A minibinder against a Massilia hemerythrin-like protein

The target was the hemerythrin-like domain-containing protein from Massilia.

Target sequence: MSLQTLQKLLQSNFLTQTALTQGQVNHTFHAVQRLYDTCRWRKIEMFLIPAIRRTTHDADQLLPDLDCLSQAAAKSMEALSDGLGGTMVDCEAKVANFCACVETFCSALLKRLEREEKELFPVARAVISGETWFSLANQMLAHDAHRQESKATAAPAAAAGKRGRARAPRTEVEHLHDDPFSAVYAH

Starting binder sequence: MSKEDLELFYLLFDRHIEILIKGFFKDYLKKNKGSKKGKKYGKQFKKYEKNYKKKSKEFKEELKKE

Structure prediction before any mutation:
């Protein structure tokens, strides 16, 4: 499914309405807020970009542009939050403004995704070594495992990446061969 | 935003880094077929793919709660 299909769905669902219920508004804001929180702490932000910065200056002009797109999304989310702070979306003009803020949020993030694919990833492929890729993959696996553990225990994410990031590469020493890679995997 | 739209956003963000890492692993494993490192990192790649599929399922299930 394309990014353009997502934008189309957002416009079609709300712009045909003359008012939104408080439930629709709250649900949409929570979705936007969750998406933003997920994007801010993406594996690209946490692991890939730092590895690129340690290795080259070739992305020094691109990285601020990507940050600006994320900041534009955050600004749109803040505008949505401020607009909710005491008004109902109860006329066509307010519906249009609400949808415009959501569309601005989506467009900024979709444009960032496009620039990551077309501009950032080629730099990463050119400069990051094979051993660094295996280390990054291990750090990302450990991050996901710790995040699941935190959800199950409701524990803070303060220890995120601590054990997995530092320990995943126990660094191809043979001890890893008795590791759970023989565990069940899905196809 | 609809449930489908949220799922699409999640997949797009994780899919970008998954595609990049998957491409690297496939190329490396082809060039290192039969070696000790190739066998080791082949197991790591399978674990990575399994984790991605698990996260995608968990995300879809969370969307159903809303």
């Amino acid at each position: 499914m394309s990014l353009q299909t997502l934008q189309k769905l957002l416009q079609s669902n709300f712009l045909t309405q003359t008012a939104l219920t408080q439930g629709q508004v709250n649900h949409t804001f929570h979705a936007v807020q969750r998406l933003y929180d997920t994007c801010r702490w993406r594996k690209i932000e946490m692991f890939l970009i730092p590895a690129i910065r340690r290795t080259t200056h070739d992305a020094d002009q691109l990285l601020p542009d990507l940050d600006c797109l994320s900041q534009a999304a955050a600004k749109s989310m803040e505008a949505l939050s401020d607009g909710l702070g005491g008004t109902m979306v109860d006329c066509e003009a307010k519906v249009a403004n609400f949808c415009a803020c959501v569309e601005t949020f989506c467009s900024a993030l979709l444009k960032r995704l496009e620039r990551e694919e077309k501009e950032l990833f080629p730099v990463a492929r050119a400069v990051i070594s094979g051993e660094t890729w295996f280390s990054l993959a291990n750090q990302m696996l450990a991050h996901d495992a710790h995040r699941q553990e935190s959800k199950a225990t409701a524990a803070p994410a303060a220890a995120a990446g601590k054990r997995g990031r530092a320990r995943a590469p126990r660094t191809e020493v043979e001890h890893l061969h008795d590791d759970p890679f023989s565990a069940v995997y899905a196809h | 935003m609809s449930k489908e739209d949220l799922e699409l956003f999640y997949l797009l963000f994780d899919r970008h880094i998954e595609i990049l890492i998957k491409g690297f692993f496939k190329d490396y494993l082809k060039k290192n077929k039969g070696s000790k490192k190739g066998k080791k990192y082949g197991k790591q790649f399978k674990k990575y793919e399994k984790n991605y599929k698990k996260k995608s399922k968990e995300f879809k299930e969370e969307l159903k709660k809303e």

All structures and binding outcomes described here were predicted by computation rather than measured.

1. Y41Q, in the binder's second helix, was predicted to be deleterious. The swap replaced an aromatic ring with a smaller, flexible amide. Neither version settled into a reliable position on the target, so no contacts could explain the result. The starting sequence remained the parent, the best design so far and the basis for the next swap.

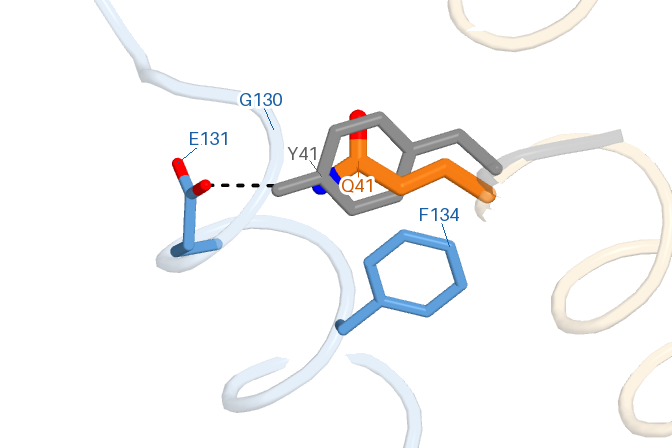
Y41Q near target Gly130, Glu131 and Phe134, with the old binder laid onto the new pose, the old side chain gray, the new one orange and target residues blue. Only one of the repeated predictions is pictured each time, with dashes for its possible hydrogen bonds; the text counts only contacts that most of the models share.

2. F24Y, in the binder's first helix, also ranked worse than the parent and was dropped. It added a hydroxyl to the ring, but the binder's placement was uncertain with or without it, leaving the cause unknown.

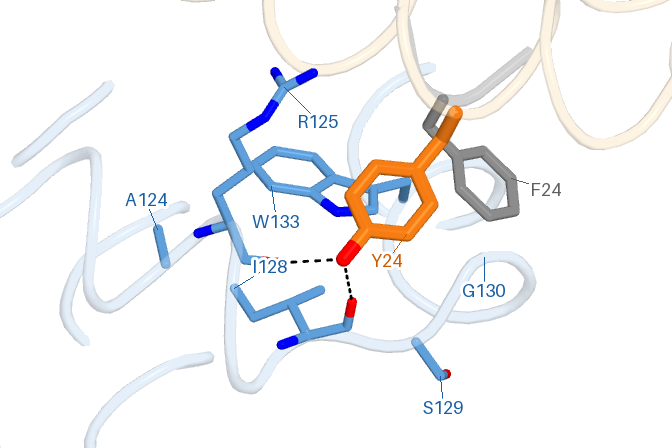
F24Y near target Ala124, Arg125 and Trp133, with the old binder laid onto the new pose.

3. F13Y+F24L+K53I was computed to be unfavorable. The first helix gained a hydroxyl at position 13 and lost a ring at 24, while the second traded a positive charge for a branched hydrocarbon. The model still offered no dependable binding mode, and no single swap could be blamed. The parent was unchanged.

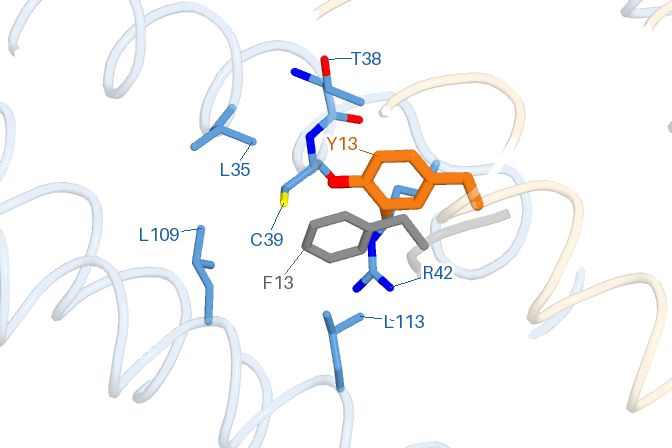
F13Y beside target Leu35, Thr38, Cys39, Arg42, Leu109 and Leu113.

4. F25M ranked far better and became the parent. With phenylalanine at this first-helix position the binder had no well-defined placement; with methionine it docked, resting Met25 against target Phe134 and Ala137. A slender, flexible chain may have fitted this hydrophobic patch more easily than a rigid ring, although there were no trustworthy earlier contacts for comparison.

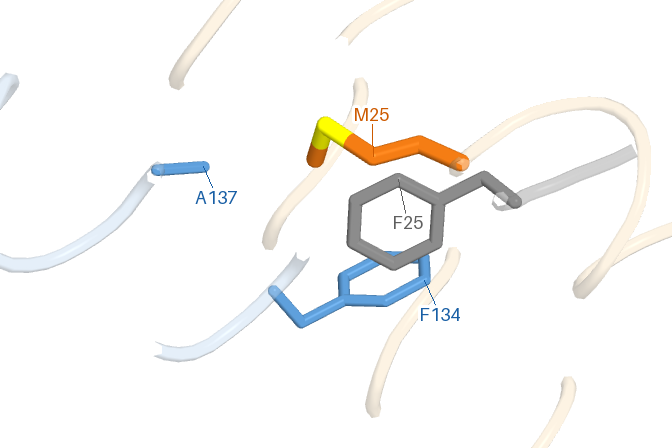
F25M with target Phe134 and Ala137.

5. E18T was predicted to be deleterious and was not kept. In the first helix, binder Glu18 had formed a salt bridge with target Lys43 while lying near the like-charged target Asp144. The short, neutral threonine made no lasting contact, and binder Lys47 also lost touch with target Leu141. New packing of binder Phe9 on target Leu3 and binder Ile17 on target Ile44 did not compensate. The attraction to Lys43 had probably been worth more than the nearby repulsion cost.

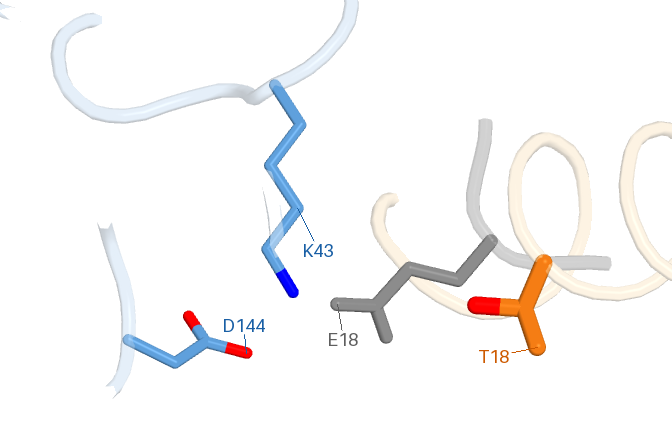
E18T with target Lys43 and Asp144.

6. L8M was predicted to be neutral, so the parent stood. Binder Leu8, early in the first helix, had leaned on target Met1 and Leu6, whereas methionine found no consistent partner. Losing that packing at no evident cost suggested that it contributed little.

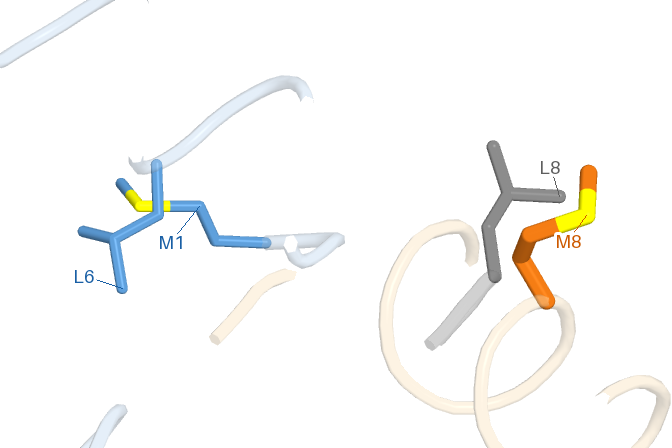
L8M with target Met1 and Leu6.

7. F9L was computed to be favorable and was carried forward. Binder Phe9 had sat among target Leu10, Leu35, Cys106 and Leu110. Leucine kept the last three and touched target Leu9 instead of Leu10, while binder Phe13, a helical turn away, gained contact with target Leu35. The smaller aliphatic chain may have nested better in this leucine-rich pocket and left more room for its neighbor.

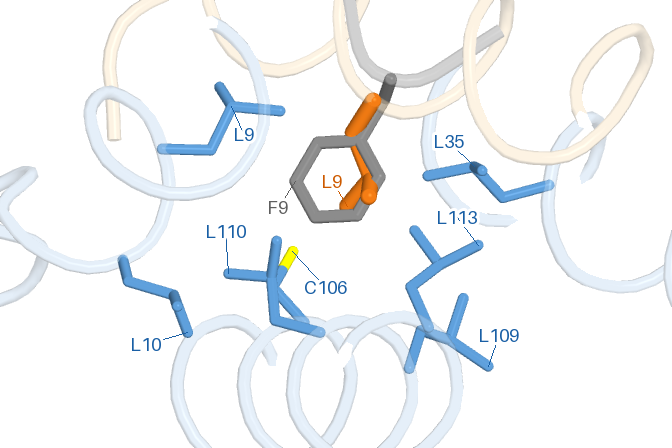
F9L among target Leu9, Leu10, Leu35, Cys106 and Leu110.

8. L12G ranked worse and was discarded. Binder Leu12 had packed against target Leu6 and Leu113, which glycine, having no side chain, could not do. The binder shifted: its Met1 left target Phe14 and Cys106, and its Leu9 also left Cys106, although its Asp14 gained packing on target Lys43 and a hydrogen bond to that residue's backbone. The likely cost was the missing hydrophobic anchor, perhaps compounded by glycine's tendency to loosen a helix.

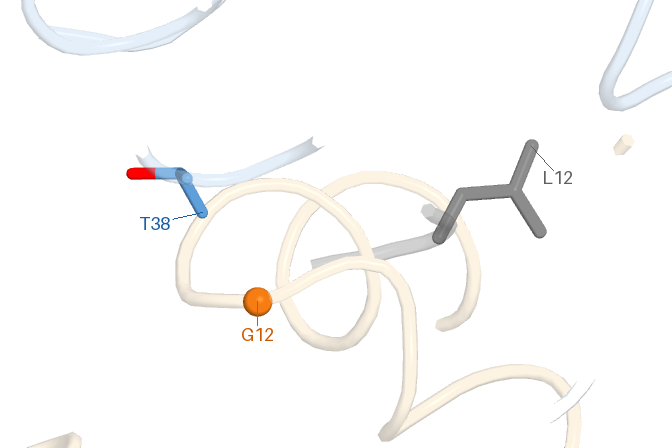
L12G near target Thr38, with the old binder laid onto the new pose.

9. F13L+Y48F was predicted to be beneficial and gave the new parent. Binder Phe13 had contacted target Leu35, Thr38, Cys39, Arg42, Leu109 and Leu113. Leucine retained only the packing on Arg42 and Leu113 and the backbone hydrogen bond to Arg42. In the second helix, binder Phe48 lay against target Ala137 and Leu141 just as tyrosine had, but without a hydroxyl beside these nonpolar residues. Binder Leu12 also reached target Thr5, and binder Phe59 reached target Arg34. This design alone could not show which swap had helped.

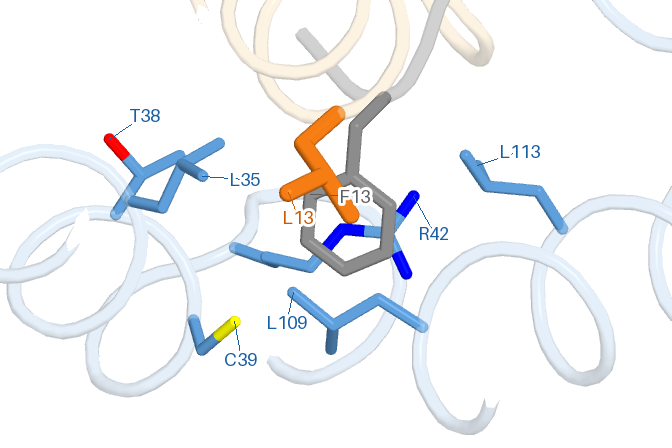
F13L with target Leu35, Thr38, Cys39, Arg42, Leu109 and Leu113.

10. E66Q, at the binder's C-terminus, left the ranking essentially unchanged and was not adopted. Glu66 had formed a salt bridge with target Arg34, which the neutral glutamine only grazed. Binder Leu9 also lost contact with target Leu9, and binder Leu12 with target Ser2. A charge pair on a chain end is often mobile and exposed to water, which might explain why this one seemed dispensable.

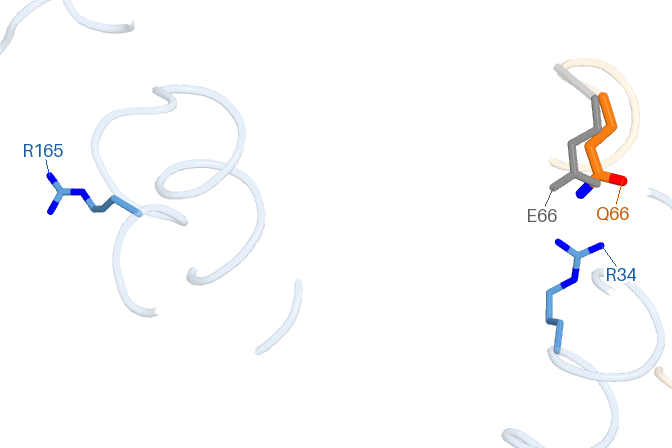
E66Q with target Arg34 and Arg165.

11. I21V+F24M+K47R ranked better, and all three swaps passed into the parent. In the binder's first helix, the smaller Val21 kept isoleucine's contacts with target Trp133 and Met140 and added Ala137, while Met24 took over the ring's place against target Arg125 and Trp133. In the second helix, Arg47 lay along target Leu141 as lysine had. Binder Glu18 and Phe48 gained contact with target Met140, and binder Leu20 with target Arg125, while binder Phe59 left target Arg34. Slimmer side chains may have let the helices sit closer, but the gain could be credited only to the combination.

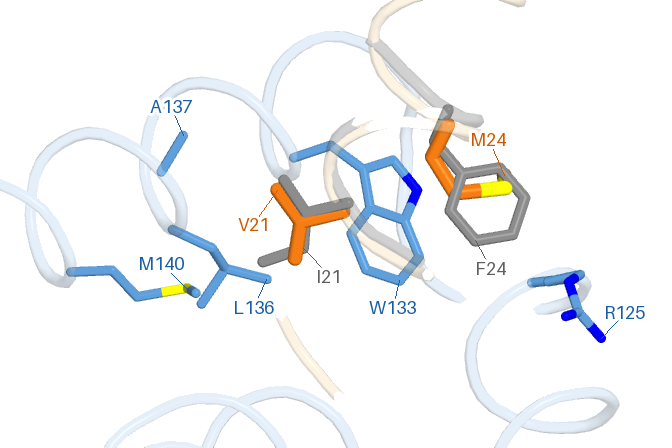
I21V+F24M with target Arg125, Trp133, Ala137 and Met140.

12. G23E was computed to be neutral, and the parent kept its glycine. That first-helix residue had no stable target partner, whereas glutamate formed a salt bridge with target Arg125. At the same time, binder Ile17 lost contact with target Lys43 and binder Glu18 with target Met140. The new charge pair may have been too exposed to add much, or the lost packing may have offset it.

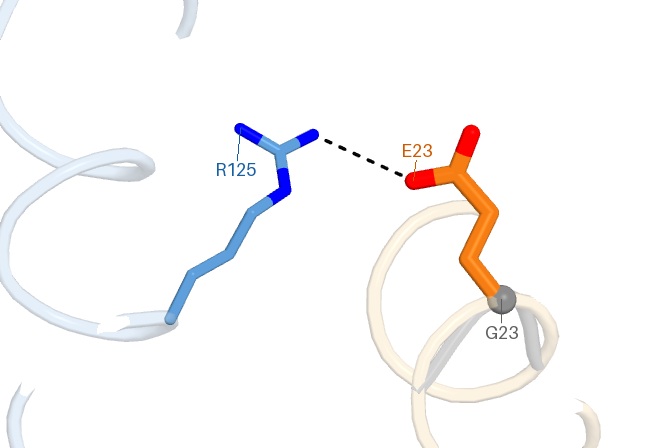
G23E with target Arg125.

13. K55D was computed to be unfavorable and was set aside. Binder Lys55, in the second helix, had packed against target Asp144 and formed a salt bridge with it, despite the nearby positive charge of target Lys43. Aspartate held no contact, and the binder moved. Its Asp5 exchanged packing on target Leu9 and a hydrogen bond to Ser12 for packing on Leu10 and a hydrogen bond to Asn13. Binder Leu8 left target Leu9, and binder Leu6 met target Thr28. Reversing the charge opposite Asp144 probably removed a tether that had helped position the whole binder.

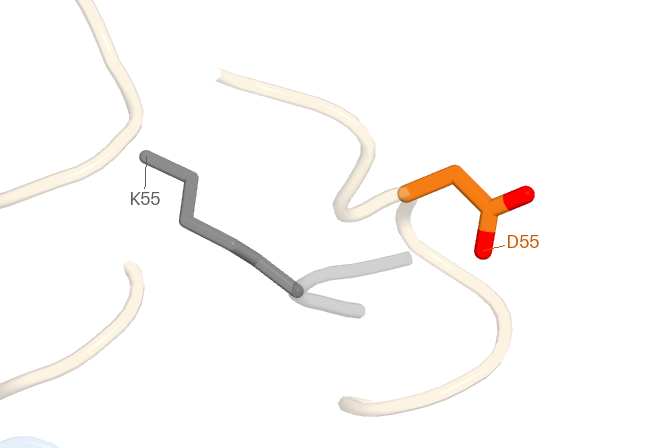
K55D, with the old binder laid onto the new pose and no target residue close enough to be drawn.

14. L6F ranked level with the parent and was not retained. Near the start of the first helix, binder Leu6 had touched only target Ala31. The larger ring also reached target Thr28, Val32, Leu35, Val102 and Cys106. The site evidently had room for an aromatic side chain, but the contacts did not explain why filling it brought no predicted gain.

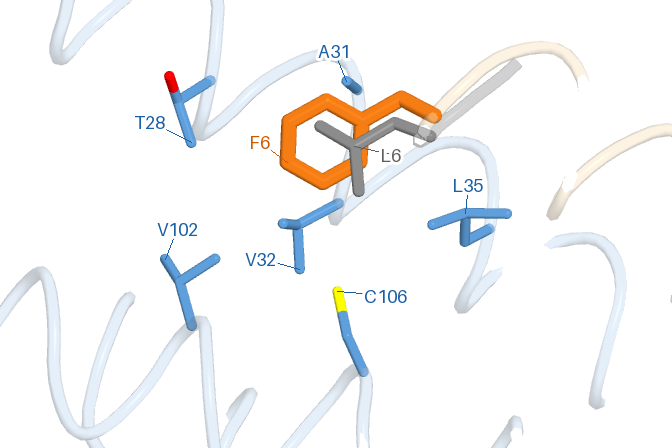
L6F among target Thr28, Ala31, Val32, Leu35, Val102 and Cys106.

15. L13F, a return to the original residue, was predicted to be neutral, so leucine stayed. In this parent, binder Leu13 touched target Thr38, Cys39, Arg42 and Leu113. Phenylalanine exchanged Thr38 for Leu35 and Leu109 and preserved the backbone hydrogen bond to Arg42, while binder Gln44 lost a hydrogen bond to target Asn138. The pocket appeared to accept either hydrophobic residue. That pointed to Y48F as the likelier source of the gain in design 9, although the surrounding sequence had since changed.

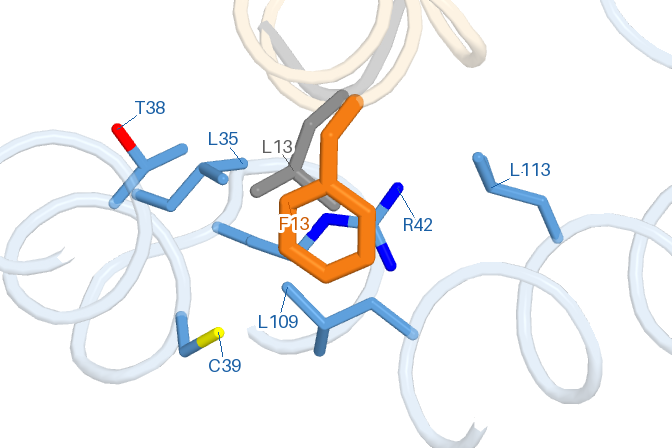
L13F with target Leu35, Thr38, Cys39, Arg42, Leu109 and Leu113.

16. I17A was predicted to be beneficial and was kept. In the middle of the first helix, binder Ile17 had contacted target Lys43, Ile44, Leu48 and Met140; alanine touched only Lys43 and Ile44. Its neighbors adjusted, with binder Leu20 picking up target Leu48, binder Leu13 reaching target Leu109, and binder Glu18 trading its packing on target Met140 for packing on Lys43. Isoleucine may have crowded this spot, and alanine, which also favors a helix, plausibly let the surrounding side chains settle in.

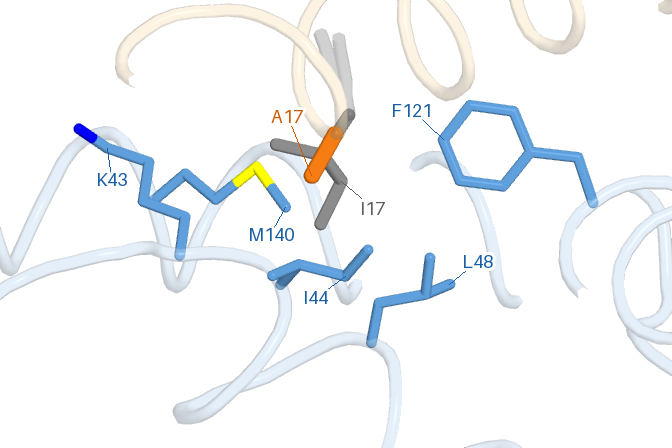
I17A with target Lys43, Ile44, Leu48, Phe121 and Met140.

Design 16 was the best overall. It carried F9L+F13L+I17A+V21 in place of Ile21, together with F24M+F25M+K47R+Y48F, ranked far better than the start, and had a confidently predicted interface.

Final binder sequence: MSKEDLELLYLLLDRHAEILVKGMMKDYLKKNKGSKKGKKYGKQFKRFEKNYKKKSKEFKEELKKE

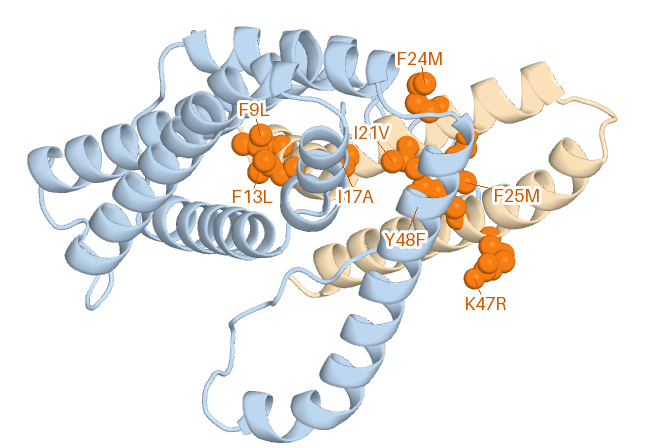
The whole final complex, with the target pale blue, the binder pale orange and side chains that differ from the start shown as orange spheres.

The predictions favored a binder whose first helix laid a stripe of modestly sized hydrophobic side chains along the target. At one end, binder Leu9 packed against target Leu35, Cys106 and Leu110, and Leu12 against target Leu6 and Leu113, while position 13 accepted leucine or phenylalanine beside target Arg42. In the middle, a small residue was preferred at binder position 17, facing target Lys43 and Ile44. Farther along, binder Leu20, Val21, Met24 and Met25 surrounded target Trp133, with Phe48 from the second helix covering target Ala137, Met140 and Leu141. Methionine at 25 gave the largest predicted gain, whereas the residues at 21, 24, 47 and 48 were supported only in combinations.

Among polar residues, the predictions favored an acid at binder position 18 near target Lys43 and a base at 55 opposite target Asp144. Binder His16 hydrogen-bonded to target Glu116 and Glu117, and binder Tyr28 and Lys37 engaged target Glu131, but these were never varied. The swaps to avoid were glycine at 12, threonine at 18 and aspartate at 55, along with glutamine at 41 and tyrosine at 24, both judged only before the binder had a reliable pose. Extra bulk at 6 and a new salt bridge at 23 brought no computed benefit, and the salt bridge at 66 appeared optional.